# Editing a minibinder against ribosomal protein L7Ae/L30e/S12e/Gadd45

The target was a bacterial ribosomal protein L7Ae/L30e/S12e/Gadd45 domain-containing protein.

Target sequence: MSEQDLPRLNPSAQLSALLGIGCRSGATVVGLSAVRRAKGLALVFASSELAQRTLRELARLERGGTRVFQVQAMEVLTQGFGREDAHVIGVLRGDLARGLAKHIEEQES

Starting minibinder, 67 residues: SRAELNFLRVMHRITLEIIEEEKRKMAELGASESDRRFLAFLQRNARRFAVDIPEMEVEVAIEEARQ

Nothing here was measured: every structure and outcome came from computational prediction.

## Step 1: N45A

N45A, in the binder's second helix, was predicted to impair binding. The asparagine had rested against target I21, and with alanine the binder could not be placed reliably. That suggested the longer side chain was useful. The starting design remained the parent, the best design so far and the basis for the next edit.

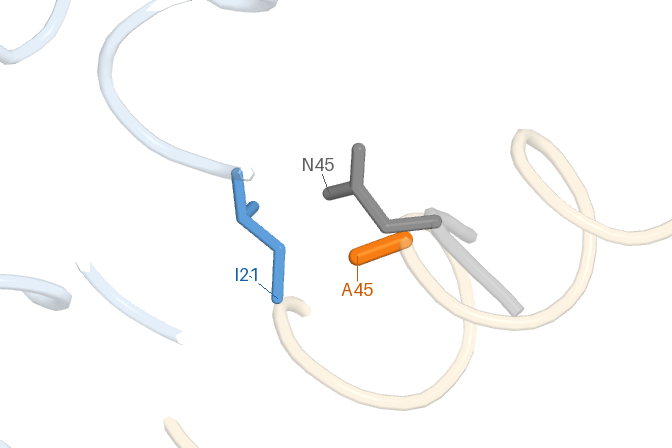
N45A beside target I21, with the old side chain in gray, the new one in orange and the target in blue. Here and below, any dashes link polar atoms that lie close in one sampled model; some don't hold up in repeat predictions, and the text doesn't count them.

## Step 2: F49Y

F49Y, further along the second helix, was predicted to be tolerated. Phenylalanine had touched target I21 and R24, while tyrosine kept only R24. Binder F7 gained target Q79 and binder M11 lost target G20, so the shifts may have offset one another. The edit was not kept.

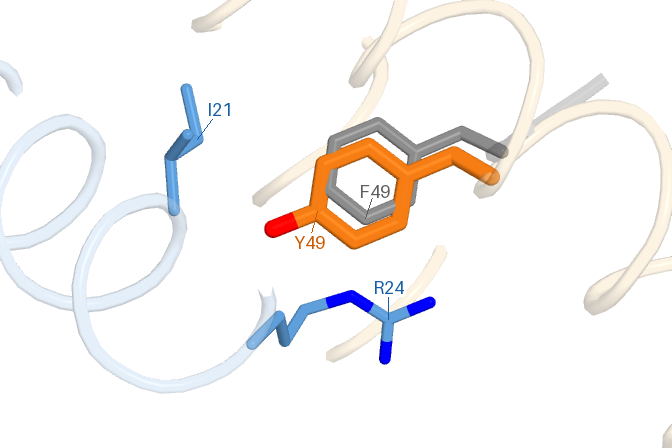
F49Y with target I21 and R24.

## Step 3: L8E

In the first helix, L8E was predicted to be harmless. Leucine had only grazed target R24, and glutamate formed no lasting contact despite its complementary charge. Other contacts shifted, including the loss of a hydrogen bond from binder S34 to target R98, at no apparent net cost. The parent stayed.

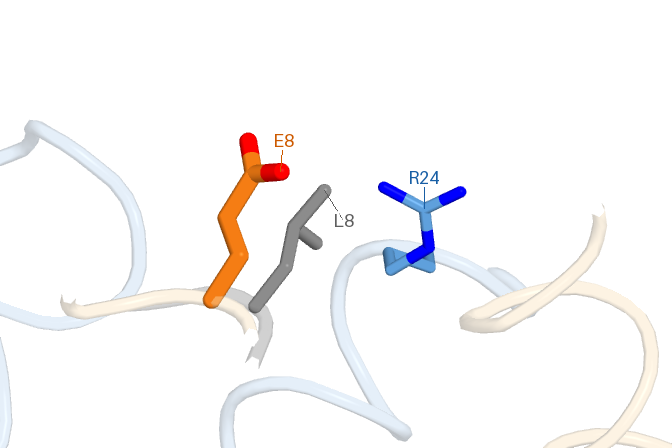
L8E with target R24.

## Step 4: R9Q+I14T+T15I

The first-helix edits R9Q+I14T+T15I were predicted to improve binding greatly. Binder position 9 made no stable contact before or after, and T14 met target A13, Q14 and A17 just as isoleucine had. At position 15, threonine had reached only target I21, whereas isoleucine also reached A17 and L18.

Replacing a hydroxyl with more hydrocarbon plausibly suited this nonpolar patch, though no edit was tested alone and none could claim the gain. All three were carried into the new parent.

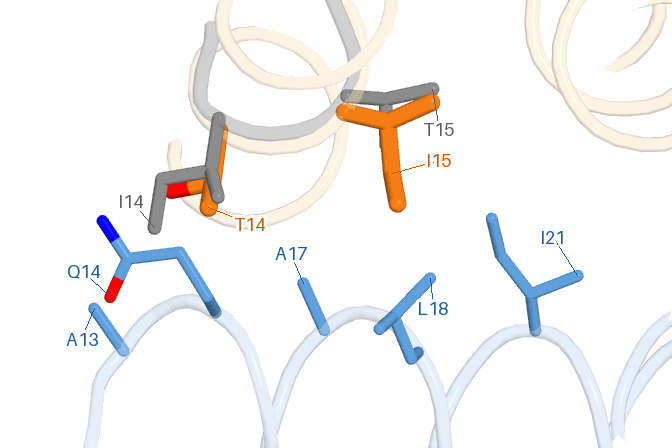
I14T and T15I with target A13, Q14, A17, L18 and I21.

## Step 5: M11Y

M11Y, in the first helix, was predicted to be damaging and was dropped. Methionine had lain over target A17 and G20. Tyrosine kept A17 and hydrogen-bonded to target S16, but left G20. A flexible chain may have fitted the surface over these small residues better than a rigid ring, even one offering a hydrogen bond.

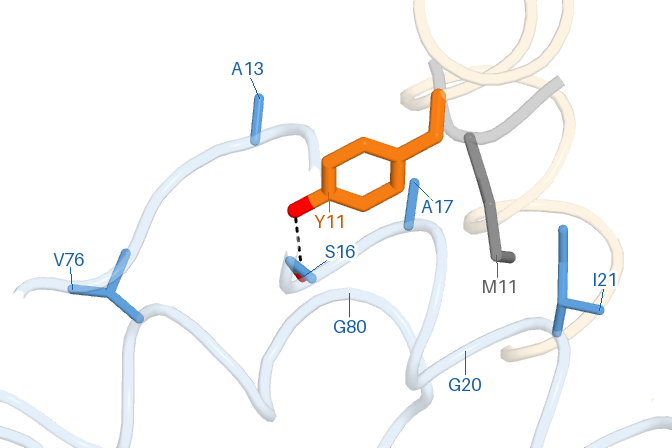
M11Y among target residues including S16, A17 and G20.

## Step 6: F41N

On the second helix, F41N was predicted to be very harmful. The ring had covered target I21 and L96, while asparagine merely brushed I21, and binder I15 lost target L18. A small polar side chain probably left this greasy surface poorly covered. F41 stayed.

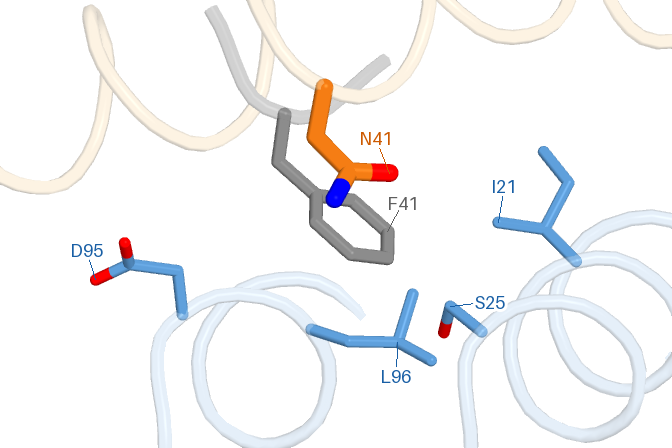
F41N with target I21, S25, D95 and L96.

## Step 7: T14I+K25Q+N45E

Spanning both helices, T14I+K25Q+N45E was predicted to impair binding. Binder I14 touched the same residues as threonine. At position 25, a salt bridge with target E106 gave way to a hydrogen bond with target K102. Binder E45 kept target I21 and added S25, while binder F38 lost target L18.

A charge beside nonpolar I21 may have been costly, but the edits' effects could not be separated here. None was kept.

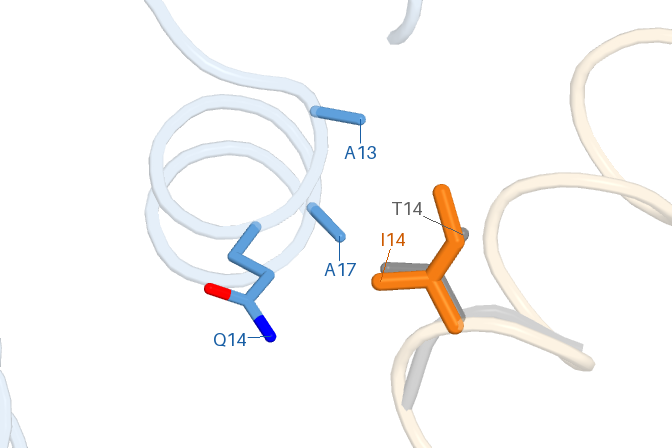
T14I with target A13, Q14 and A17.

## Step 8: D52Y

The second-helix edit D52Y was predicted to be severely damaging. Aspartate had formed a salt bridge with target R24, and tyrosine found no steady partner. Binder M11 also lost target A17, and binder I15 lost target L18, so the charge pair may have helped seat the whole binder. D52 was retained.

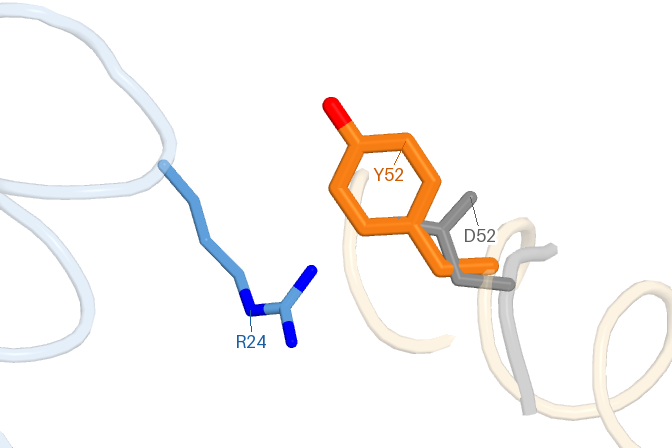
D52Y with target R24.

## Step 9: F49W

F49W was predicted to impair binding sharply and was discarded. From the second helix, tryptophan met target I21 and R24 just as phenylalanine had. The contacts did not explain the drop, although the larger ring may have been hard to accommodate.

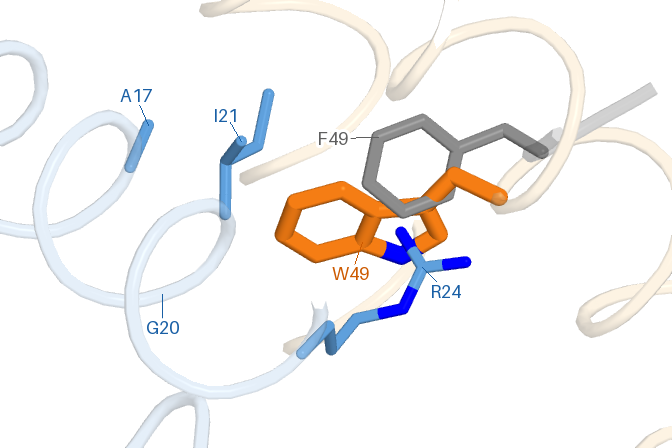
F49W with target A17, G20, I21 and R24.

## Step 10: I18L

I18L, in the binder's first helix, was predicted to be highly damaging. Isoleucine had nestled against target Q14 and L18, and the edited binder had no dependable placement. Leucine is the same size but branches one carbon further out, so shape may have mattered here. The parent kept I18.

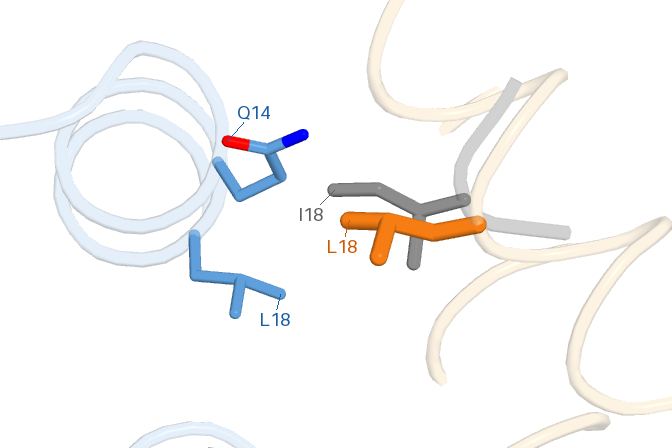
Binder edit I18L with the target's Q14 and L18.

## Step 11: I15W

One turn earlier, I15W was predicted to be very harmful. Isoleucine had spanned target A17, L18 and I21. Tryptophan added a hydrogen bond to the A17 backbone but gave up L18, while binder T14 lost target A13 and binder F49 lost target I21. The bulky ring probably disturbed the surrounding fit, and it was not adopted.

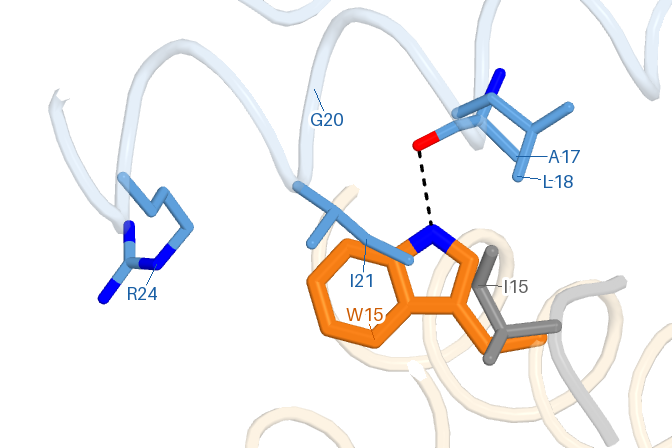
I15W among target residues including A17, L18 and I21.

## Step 12: F49L

Back on the second helix, F49L was predicted to be strongly advantageous. Leucine kept the contact with target R24 and gave up target I21, while binder M11 newly reached both.

The smaller side chain may have made room for methionine on the neighboring helix. That reading fitted the earlier edits here: tyrosine, close to phenylalanine in size, changed little, and the larger tryptophan did much worse. This design became the parent.

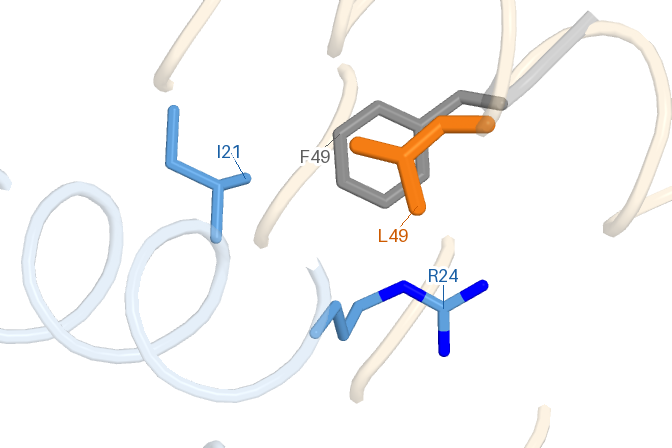
F49L with target I21 and R24.

## Step 13: L49P

At the same position, L49P was predicted to impair binding severely. Proline lost leucine's hold on target R24, and binder M11 came away from target G20, I21 and R24. Proline lacks the backbone hydrogen that helices use for hydrogen bonding, so local distortion was a likely cause. L49 stayed.

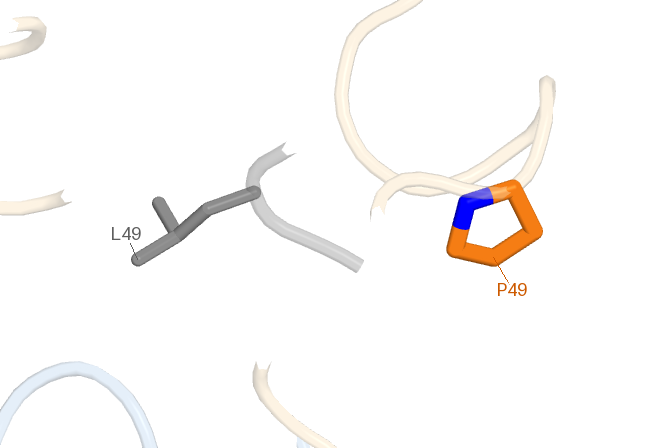
L49P with the old binder laid onto the new pose and no target residue close enough to draw.

## Step 14: L8W+I15N+F38M

Together, L8W+I15N+F38M were predicted to be highly damaging. On the parent's first helix, L8 had touched target R24, and I15 had covered target A17, L18 and I21. On its second, F38 had sat against target L18, L96 and G99.

The new complex was too uncertain to assign contacts. Polar asparagine in the nonpolar center was one plausible culprit, but any of the edits could have contributed. All were dropped.

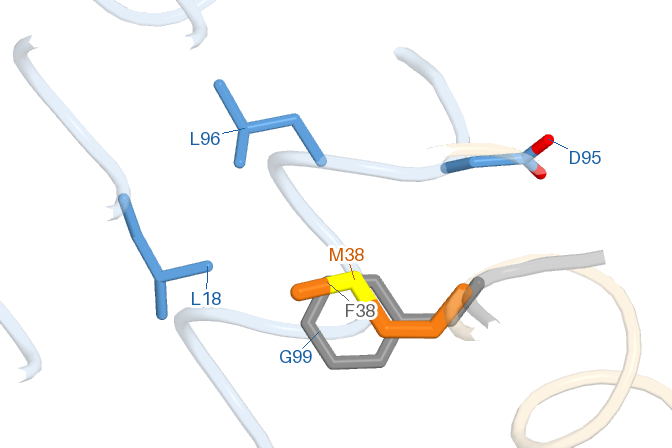
F38M with target L18, D95, L96 and G99.

## Step 15: M11V+N45K+L49Y

M11V+N45K+L49Y, also spread across both helices, was predicted to be very harmful. Binder M11 had stretched over target A17, G20, I21 and R24, with binder N45 against I21 and binder L49 against R24. No trustworthy arrangement emerged after the edits. Shortening one side chain, charging another and enlarging a third may have spoiled the fit at this shared patch. The parent was unchanged.

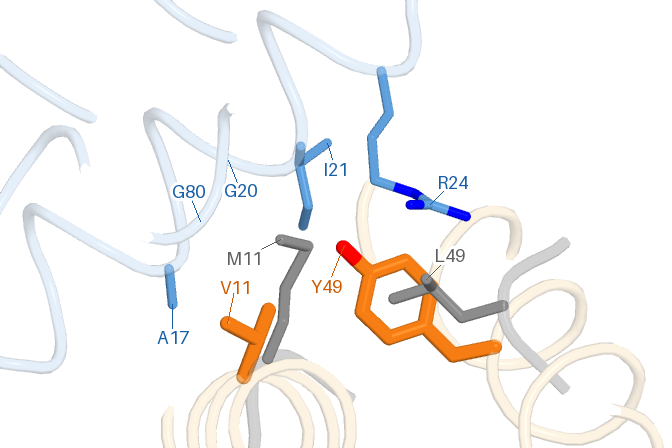
M11V and L49Y with target A17, G20, I21, R24 and G80.

## Step 16: F7R

Near the start of the first helix, F7R was predicted to be helpful. Phenylalanine had touched target Q79, whereas arginine lay along target G80, F81 and G82, where a helix gives way to a loop. Binder T14 lost target Q14.

Arginine's long, flexible chain may have followed this surface better. Positive charge also tends to suit a helix's C-terminal end, though no hydrogen bond appeared there. The edit was carried forward.

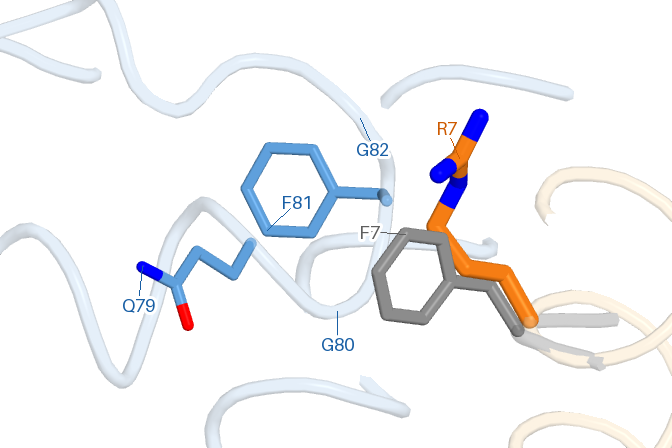
F7R with target Q79, G80, F81 and G82.

## Step 17: K25Q

On its own, K25Q was predicted to be tolerated. This residue, late in the first helix, went from a salt bridge with target E106 to glancing contact with target K102 and E106, while binder T14 regained target Q14. The bridge seemed dispensable, hinting that the other edits drove the loss in step 7, although that parent differed. With no gain, the edit was not kept.

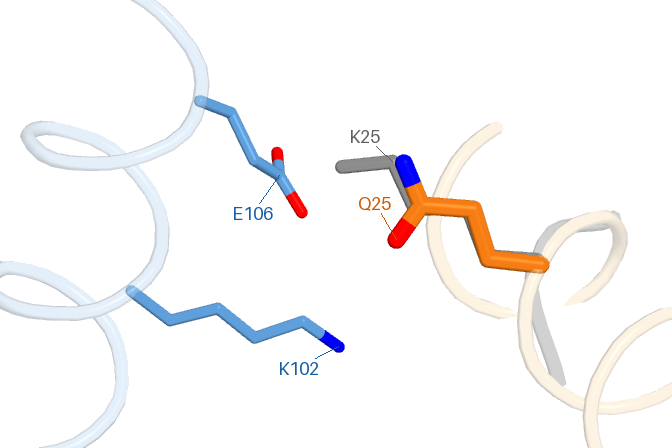
K25Q with target K102 and E106.

## Step 18: T14S

T14S, midway along the first helix, was predicted to be harmless. Threonine had leaned on target A17, and serine only skimmed target A13 and A17. The extra methyl group apparently contributed little. The parent kept T14.

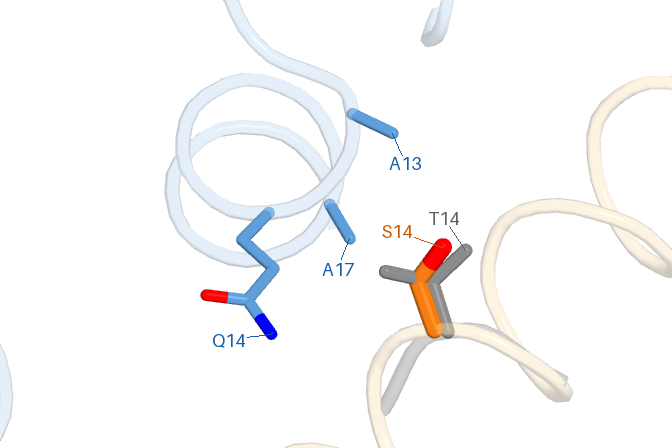
T14S with target A13, Q14 and A17.

## The final design

The best design came from step 16 and carried F7R+R9Q+I14T+T15I+F49L. Together, these edits were predicted to improve binding greatly over the start, and the interface was modelled with confidence.

Final sequence: SRAELNRLQVMHRTILEIIEEEKRKMAELGASESDRRFLAFLQRNARRLAVDIPEMEVEVAIEEARQ

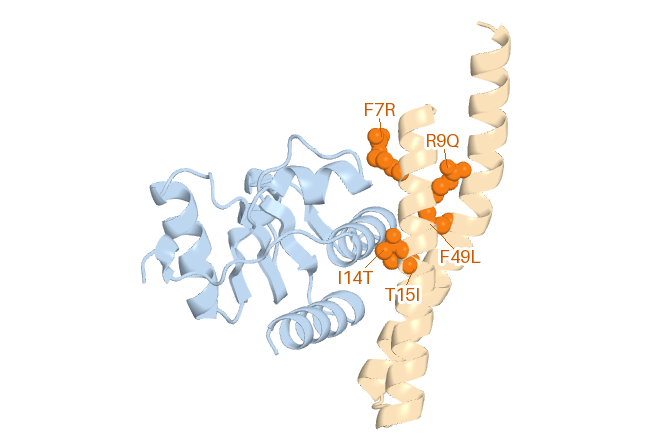
The whole final complex, with the target in pale blue, the binder in pale orange and the side chains that differ from the start as orange spheres.

## What this target wants from a binder

The predictions favored closely fitted nonpolar side chains over target A17, L18, G20, I21 and L96. On the binder's first helix, that meant flexible methionine at 11 and isoleucine at 15 and 18, though I15 arrived alongside other edits. On the second, it meant phenylalanine at 41 and leucine in preference to an aromatic ring at 49. Binder F38 also covered this patch but was never edited alone, and at 45 asparagine was preferred to alanine.

Around that core, the predictions favored binder aspartate at 52, paired with target R24, and arginine at 7, lying along target G80 to G82. Binder positions 8, 14 and 25 were more forgiving of the single edits tried.

The changes to avoid were bulky rings at binder positions 11, 15 and 52, tryptophan or proline at 49, a small polar residue at 41, and even leucine at 18. In these predictions, a new hydrogen bond did not make up for a poorer fit in the nonpolar core.